A methionine on a helix of BamC, an outer membrane protein assembly factor from Kangiella koreensis, lies where all three binding loops (CDRs) of the starting nanobody meet.

Target: CSWFSAKDGTEDIDDRYMKSQQDLELQVPPNVKQIEVQDRYRVPEGVIITNRNAKGKALSLDPPQLLLVGGDGVREDSEQSHPTVWVRHQDTPFMNYVSRFMMQKNIPVISSTEKQISSDWISDEDEDIFSQYIGSYNLDGQRHKVTLEIIGQNANEVAVQARNTQSQRLVDDKWVTMNTSKTVASQFLNAFLGFYDTERTKEARERILEEGTINVSLGTNSQGQIALIAERDLIAIWEHLPSVLEDLNLSVSDRDQSAGIYYFNVKEPETGFWAWLWGNDETNAKVDMEPGDYQIHLAATTYGVSMTFKDEEGNLLDSNLVTKIYPEFAASFKSRGK

Starting binder: QVQLVESGGGLVQAGGSLRLSCAASGFTFSSYVMAWFRRAPGKEREFVAAISWSGRTTFYTDSVKGRFTISRDHAKNTVSLQMNSLRPEDTAVYYCAADSTGYYFEYPSRYDYWGQGTRVTVSA

Predicted structure:
């Protein structure tokens, strides 16, 4: 089990604690660190099985098969000789999801490494694996061995490739070798991608429910400057802040996780009768701020996180402005615990 | 009432073998993922091996691959761990565990039911 070979971090007790956390653990209190270990995982908008279901129409012997990719976070790598997708993923060892897929779907495994898991024979008796996620292809009288492998990785993406390594068909009660198929590999990859998306969605919901309501008050940071004070750990606030900004129609322009800084933009308002008529004013910032670029500096405190607002040059916003924007920010944070 | 009862632990010389057994009752055995975990003195529980409800799918922690074999017998409602080529580092209390979902099977906090453990000591 490669998660145990996670000398990378003394695995899940310690490992999930490690990856992005080193950047975030600068300046944090101990209880924030403990929460980060439990919940260091962030749901990317992962694989989405496409809503089109256009598969299966253009088949030949071993044709390129349409992968069910869509939405943010998944892109096909058509330069590969086998079905391959790049999946947005960070923090958690990706192969843990492949292992869970194999276990939960009762797929027989003949080998497993940190980058590759290979199945034993999967046959038409295992139709649930394929039909449950992407519709049925006819596997009557066939059995296949398939492999899922990580073939590439960067900071935010993992390339997952499926290969059909052996195939047989039943002829007169005997298994006879047949050509392997990109179609079978694509079906298997799509089944895994559907599982992965479901698991990431569940994890996001569990994290939100476990953390409860985020209460924010007006106060001061450790330097005595006016700030919003969140009664939650630094990691939780860091992860929720983009959604809070989006709720308020503010755009994240950049972020610096090691410094604990989000940069955001307040756009020029659209006003007047015609903007009202077409609803264009509904995208205007929901806080009373001058248009421009701003910064939010997060710092851990003994019992929470301070959020200090600064202008583009890094100068503190005055207390009247922070007081005016506080109610909208507090309301948005509070809704995150539903 | 759910029970998982481990047996088969004991003292064994390095290079020797033991077979642990876990008898399950009080739940639908064939619907559960079964696993073995171990706790060495002064350490946290760590994953050793897991097996799917049908027995077709198994996973092992790296340090035991090739030496340990997990299996299950639906007729007897038992899960077993055959431990070969034992090393002093395998010394621990071994626990049987059951989980209805199989999610995060490598993490002890995800398991619904636990046995009381059986001690294995491997002498040099």
């Amino acid at each position: 089990c490669s998660w145990f070979s996670a000398k990378d971090g003394t695995e899940d007790i310690d490992d999930r604690y490690m990856k992005s956390q080193q950047d975030l653990e600068l300046q944090v209190p101990p209880n924030v660190k403990q929460i980060e270990v439990q919940d260091r995982y962030r749901v990317p908008e992962g694989v989405i099985i496409t809503n089109r279901n256009a598969k299966g129409k253009a088949l030949s012997l071993d044709p390129p098969q349409l992968l069910l990719v869509g939405g943010d976070g998944v892109r096909e790598d058509s330069e590969q000789s086998h079905p391959t997708v790049w999946v947005r993923h960070q923090d958690t060892p990706f192969m843990n999801y492949v292992s869970r897929f194999m276990m939960q779907k009762n797929i027989p495994v003949i080998s497993s490494t940190e980058k590759q898991i290979s199945s034993d024979w999967i046959s038409d008796e295992d139709e649930d694996i394929f039909s449950q996620y992407i519709g049925s292809y006819n596997l009557d009288g066939q059995r296949h061995k398939v492999t899922l492998e990580i073939i590439g990785q960067n900071a935010n993406e993992v390339a997952v490739q499926a290969r059909n390594t052996q195939s047989q068909r039943l002829v007169d009660d005997k298994w006879v070798t047949m050509n392997t198929s990109k179609t079978v590999a694509s079906q298997f990859l799509n089944a895994f991608l559907g599982f992965y998306d479901t698991e990431r969605t569940k994890e996001a919901r569990e994290r939100i429910l476990e953390e409860g309501t985020i209460n924010v008050s007006l106060g001061t940071n450790s330097q005595g400057q006016i700030a919003l004070i969140a009664e939650r750990d630094l990691i939780a606030i860091w992860e929720h802040l983009p959604s809070v900004l989006e709720d308020l129609n503010l755009s994240v322009s950049d972020r610096d996780q090691s410094a604990g800084i989000y940069y955001f933009n307040v756009k020029e308002p659209e006003t007047g009768f015609w903007a009202w008529l077409w609803g264009n004013d509904e995208t205007n910032a929901k806080v009373d701020m001058e248009p421009g670029d701003y910064q939010i500096h997060l710092a851990a405190t003994t019992y929470g996180v301070s959020m200090t607002f600064k202008d583009e040059e890094g100068n503190l916003l005055d207390s009247n402005l922070v007081t005016k924007i506080y109610p909208e920010f507090a309301a948005s944070f509070k809704s995150r615990g539903k | 009432q759910v029970q998982l009862v481990e047996s088969g632990g004991g003292l064994v010389q390095a290079g020797g073998s033991l077979r642990l057994s876990c008898a399950a009752s009080g739940f639908t055995f064939s619907s559960y993922v079964m696993a073995w975990f171990r706790r060495a003195p002064g350490k946290e529980r760590e994953f050793v091996a897991a097996i799917s409800w049908s027995g077709r799918t198994t996973f092992y922690t790296d340090s035991v691959k090739g030496r340990f074999t997990i299996s299950r017998d639906h007729a007897k409602n038992t899960v077993s761990l055959q431990m070969n080529s034992l090393r002093p580092e395998d010394t621990a209390v071994y626990y049987c565990a059951a989980d209805s979902t199989g999610y995060y099977f490598e993490y002890p906090s995800r398991y619904d039911y636990w046995g009381q453990g059986t001690r294995v000591t491997v002498s040099a």

That methionine, target M103, touches binder V33, T57, F59 and F105. Numbering is sequential along each chain, not an antibody scheme. Every structure and outcome here is computed, and nothing is measured. Each candidate modifies the baseline, the best design so far.

## Candidate 1: W53Q

Problem: Does W53Q improve the binder's predicted affinity?

Solution: No, it is about steady, so the baseline stays. In CDR2, W53 rests against target Q104 and N106. In a shifted pose, Q53 instead meets target Y17, hydrogen bonding through its own backbone. New CDR1 contacts with target R16 and Y17 may offset losing the ring.

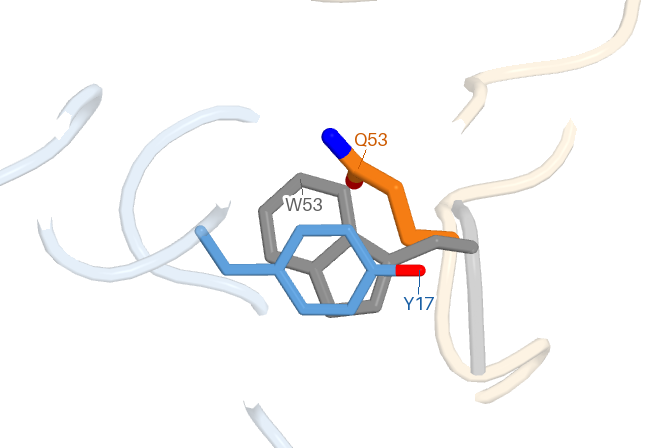
W53Q near target Y17, with the old binder overlaid on the new pose (old side chain gray, new orange, target residues blue). The close-ups each come from a single predicted structure, whose polar contacts are dashed; the discussion ignores those that don't recur across predictions.

## Candidate 2: T101Y, E106D

Problem: After these replacements, is the binder predicted to attach better?

Solution: No, slightly less well, and neither is kept. In CDR3, T101 and E106 only graze target Q104 and N96, respectively. The candidate cannot be placed reliably, so contacts offer no explanation.

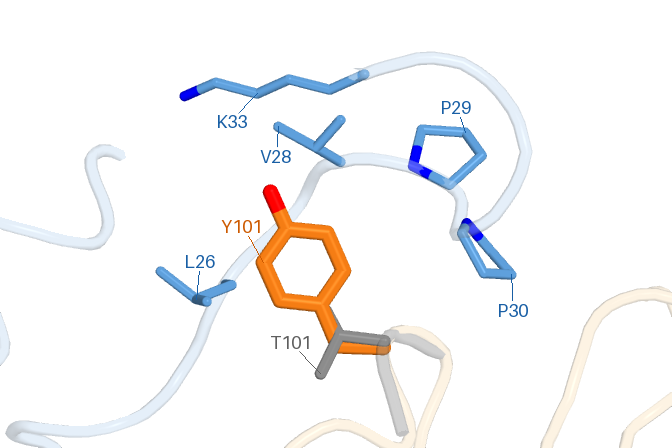
T101Y with target L26, V28, P29, P30 and K33, old binder overlaid on the new pose.

## Candidate 3: T101Y, E106D, Y107R

Problem: For predicted binding, is this variant an upgrade or a downgrade?

Solution: Neither; a sideways move, and the baseline stays. The pose shifts and binder D106 forms a salt bridge with target R100, while Y101 only brushes target Q104. Binder R107, replacing a tyrosine without steady contacts, brings positive charge near R100, perhaps cancelling the bridge's benefit.

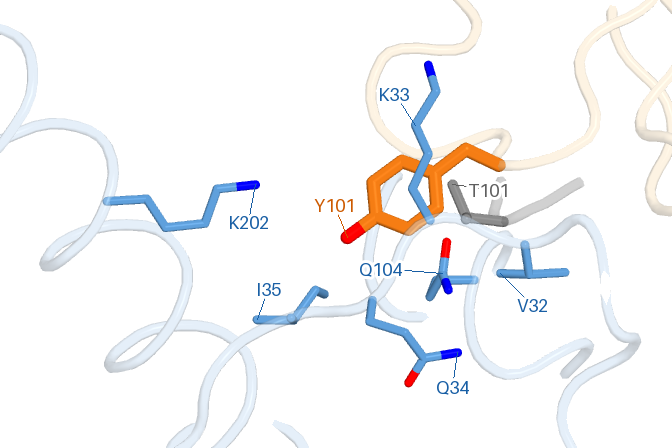
T101Y with target V32, K33, Q34, I35, Q104 and K202.

## Candidate 4: E106L

Problem: What does E106L do to predicted affinity?

Solution: Raises it, making this the baseline. Leucine settles against target N96, which glutamate hardly reaches. The pose shifts, binder F59 gains target V109, and the backbones of binder T101 and G102 hydrogen bond to target Q104. This closer fit plausibly outweighs V33 losing target M103.

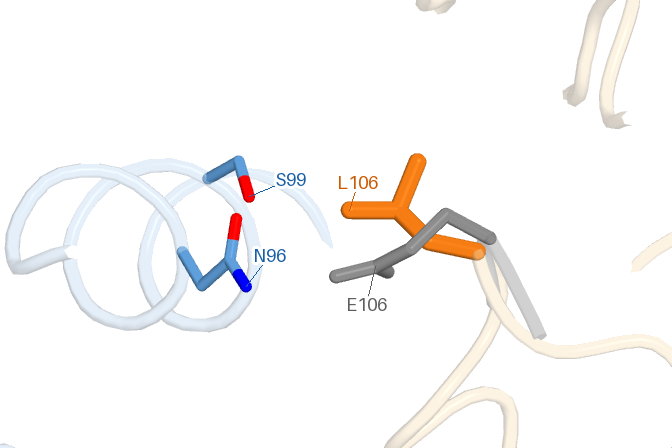
E106L with target N96 and S99, old binder overlaid on the new pose.

## Candidate 5: A35S, L106D

Problem: Do these replacements improve predicted affinity?

Solution: No, it drops, and neither is kept. A35 in CDR1 has no steady target contact, whereas L106 leans on target N96. Losing leucine may matter, but the new pose is uncertain and neither replacement is isolated.

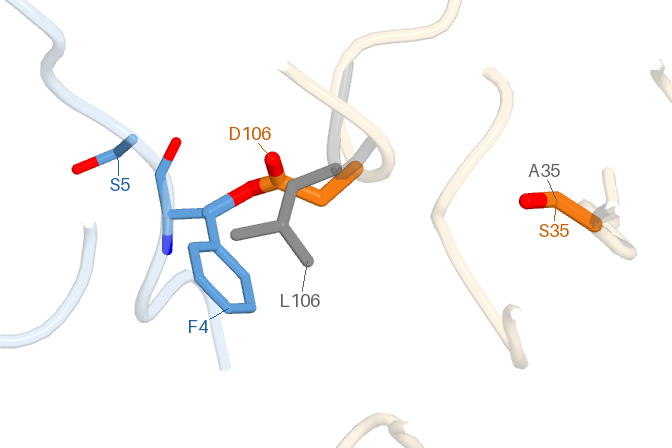
L106D and A35S with target F4 and S5, old binder overlaid on the new pose.

## Candidate 6: W53F, R56W, L106Q

Problem: After these replacements, is the binder expected to attach better?

Solution: No, far less well, so the baseline stays. There, W53 makes only glancing contacts, L106 meets target N96, and R56 in CDR2 lies along target N106 and P108 while pairing with D126. Tryptophan cannot keep that salt bridge, though without a reliable pose the cause remains open.

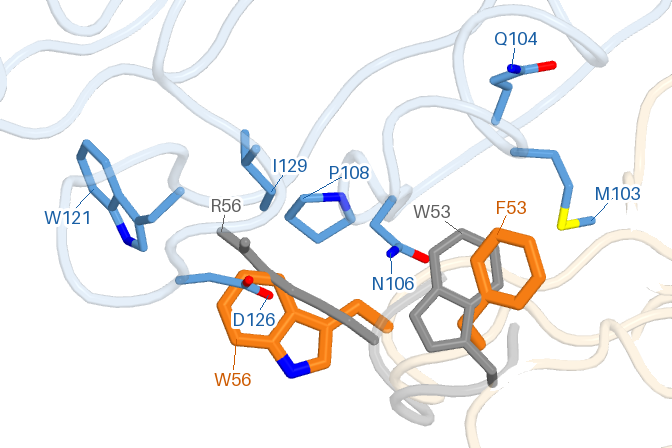
R56W and W53F with target residues including N106, P108 and D126.

## Candidate 7: I51Q, F59Y, F105V

Problem: For modelled binding, is this variant an upgrade or a downgrade?

Solution: A large downgrade, and it is discarded. Binder F59 (CDR2) and F105 (CDR3) both cover target S99 and M103, while I51 skims M103. Added polarity and a lost ring may spoil this largely hydrophobic patch, but no dependable pose confirms that.

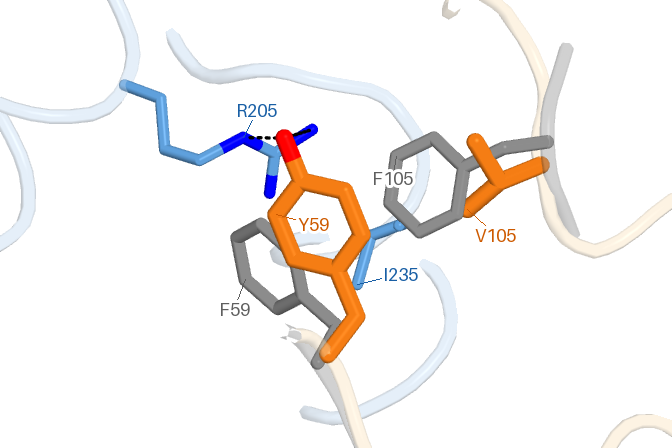
F59Y and F105V with target R205 and I235, old binder overlaid on the new pose.

## Candidate 8: T101Y, L106D, Y107T

Problem: What do these replacements do to predicted affinity?

Solution: Raise it greatly, and all three enter the baseline. In a shifted pose, Y101 trades threonine's backbone bond to target Q104 for packing against Q104 and E199, plus a hydrogen bond to E199. D106 exchanges contact with target N96 for a salt bridge to R100. T107 loses tyrosine's hydrogen bond to N96 and grazes R100.

This sequence differs from candidate 2 only at position 107, so threonine matters in this background. Its smaller size may let its neighbors settle.

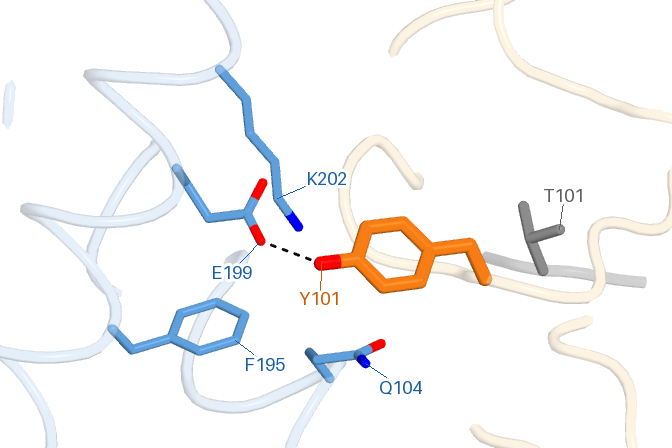
T101Y with target Q104, F195, E199 and K202.

## Candidate 9: Y101W

Problem: Does Y101W improve predicted affinity?

Solution: No, it drops, so tyrosine stays. Tryptophan loses the contacts with target Q104 and E199, probably because it is bulkier and lacks the hydroxyl. Binder Y104 and R110 also lose target E203 and E206, respectively.

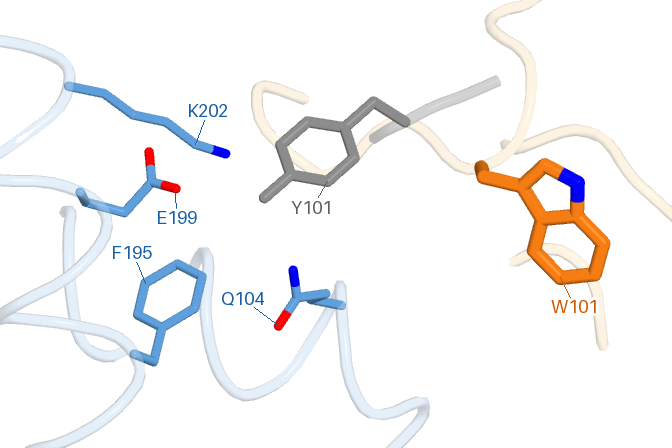
Y101W with target Q104, F195, E199 and K202.

## Candidate 10: S31D

Problem: After S31D, is the binder predicted to attach better?

Solution: Yes, slightly, and D31 joins the baseline. Neither residue at this CDR1 position touches the target steadily, so direct contacts do not explain the gain. Elsewhere, binder Y101 adds a backbone hydrogen bond to target Q104.

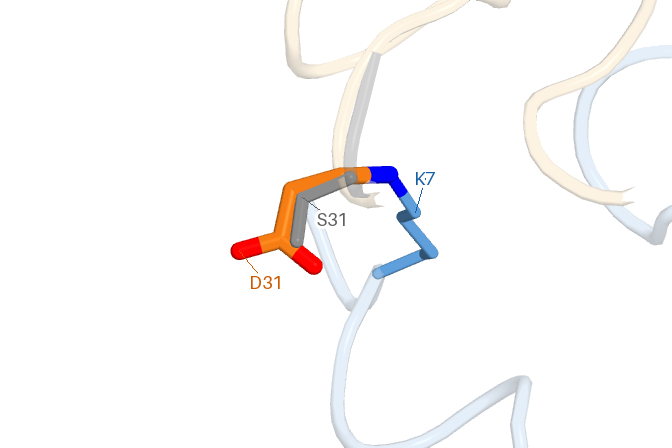
S31D with target K7, old binder overlaid on the new pose.

## Candidate 11: D31N, V33I

Problem: For predicted binding, is this variant an upgrade or a downgrade?

Solution: Neither, so the baseline stays. Position 31 still lacks a steady partner, and isoleucine touches target M103 as valine does, suggesting room for the extra carbon here.

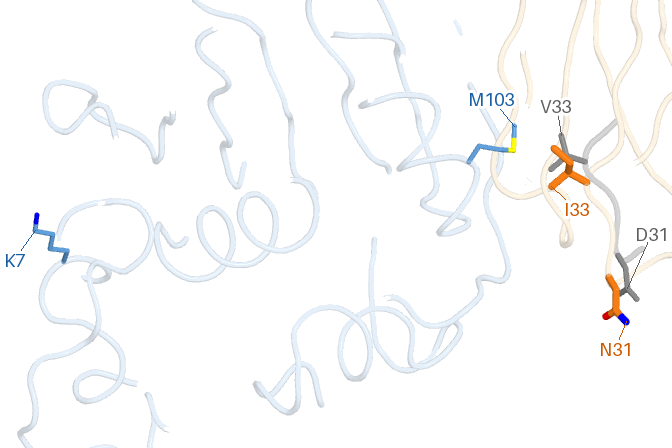
V33I and D31N with target K7 and M103.

## Candidate 12: D31S, Y103W

Problem: What do these replacements do to computed affinity?

Solution: Lower it, and neither is kept. Binder Y103 lies against target R100, Q104, F195 and E199. In a shifted pose, tryptophan loses E199 but reaches R16 and Y17, while binder S31 engages target D12, D14 and R16. Binder Y101 loses its hydrogen bonds to Q104 and E199, which may outweigh these gains.

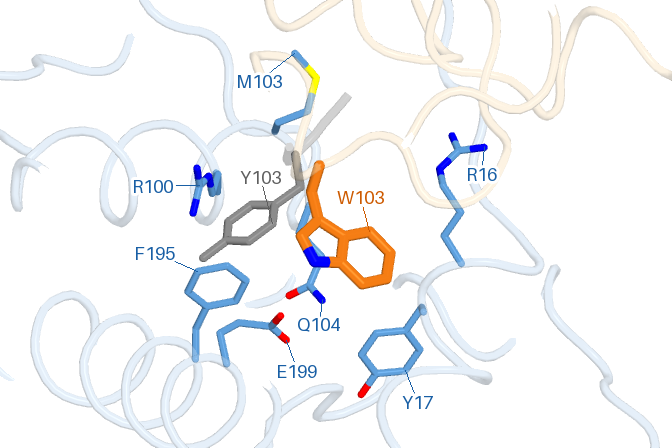
Y103W with target residues including R16, Y17, R100 and F195.

## Candidate 13: S30R, V33I, D106E

Problem: Do these replacements improve predicted affinity?

Solution: No, it drops, and the baseline stays. Position 30 remains unengaged, and E106 keeps the salt bridge to target R100. However, I33 loses target M103, and binder Y101 loses its bond to target E199. These losses may explain the drop, but no single replacement can be blamed.

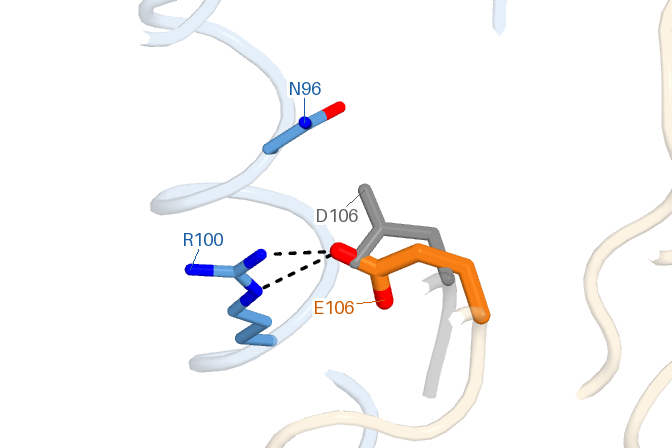
D106E with target N96 and R100.

## Candidate 14: D112W

Problem: After D112W, is the binder expected to attach better?

Solution: No, less well, so aspartate stays. D112 in CDR3 has no steady partner, whereas tryptophan meets target P242, V252, R255 and Y262. The pose shifts and contacts with target M103 and Q104 are lost, suggesting that the new patch competes with the main site.

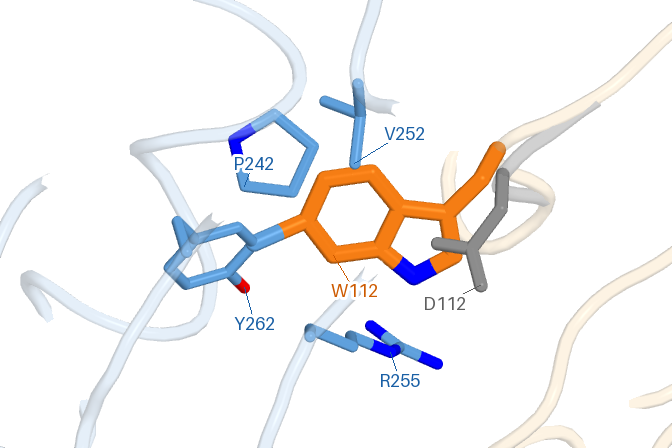
D112W with target P242, V252, R255 and Y262, old binder overlaid on the new pose.

## What this target wants

Candidate 10 is the overall best, predicted to bind far better than the start. It carries S31D, T101Y, E106D and Y107T.

Final binder: QVQLVESGGGLVQAGGSLRLSCAASGFTFSDYVMAWFRRAPGKEREFVAAISWSGRTTFYTDSVKGRFTISRDHAKNTVSLQMNSLRPEDTAVYYCAADSYGYYFDTPSRYDYWGQGTRVTVSA

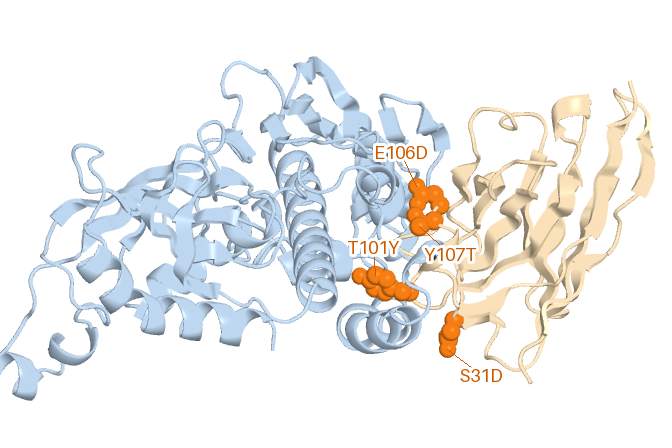
The final complex, with target pale blue, binder pale orange and side chains differing from the start as orange spheres.

The predictions favor hydrophobic cover for target M103 from binder V33, F59 and F105. In CDR2, small polar S52 and S54 hydrogen bond to target N106, and positive R56 pairs with target D126.

In CDR3, they favor tyrosines at 101, 103 and 104 against the target helices, and positive R110 opposite target E206. Target R100 suits an acidic residue at binder position 106 together with a small polar one at 107, where threonine hydrogen bonds to it in the final model. Aspartate at binder position 31 adds a little.

They disfavor tryptophan at binder positions 101 and 112, and possibly 103, as well as the tested combinations that disturb R56 or the F59 and F105 pair. Extra contacts appear to help little when they displace those at the main site.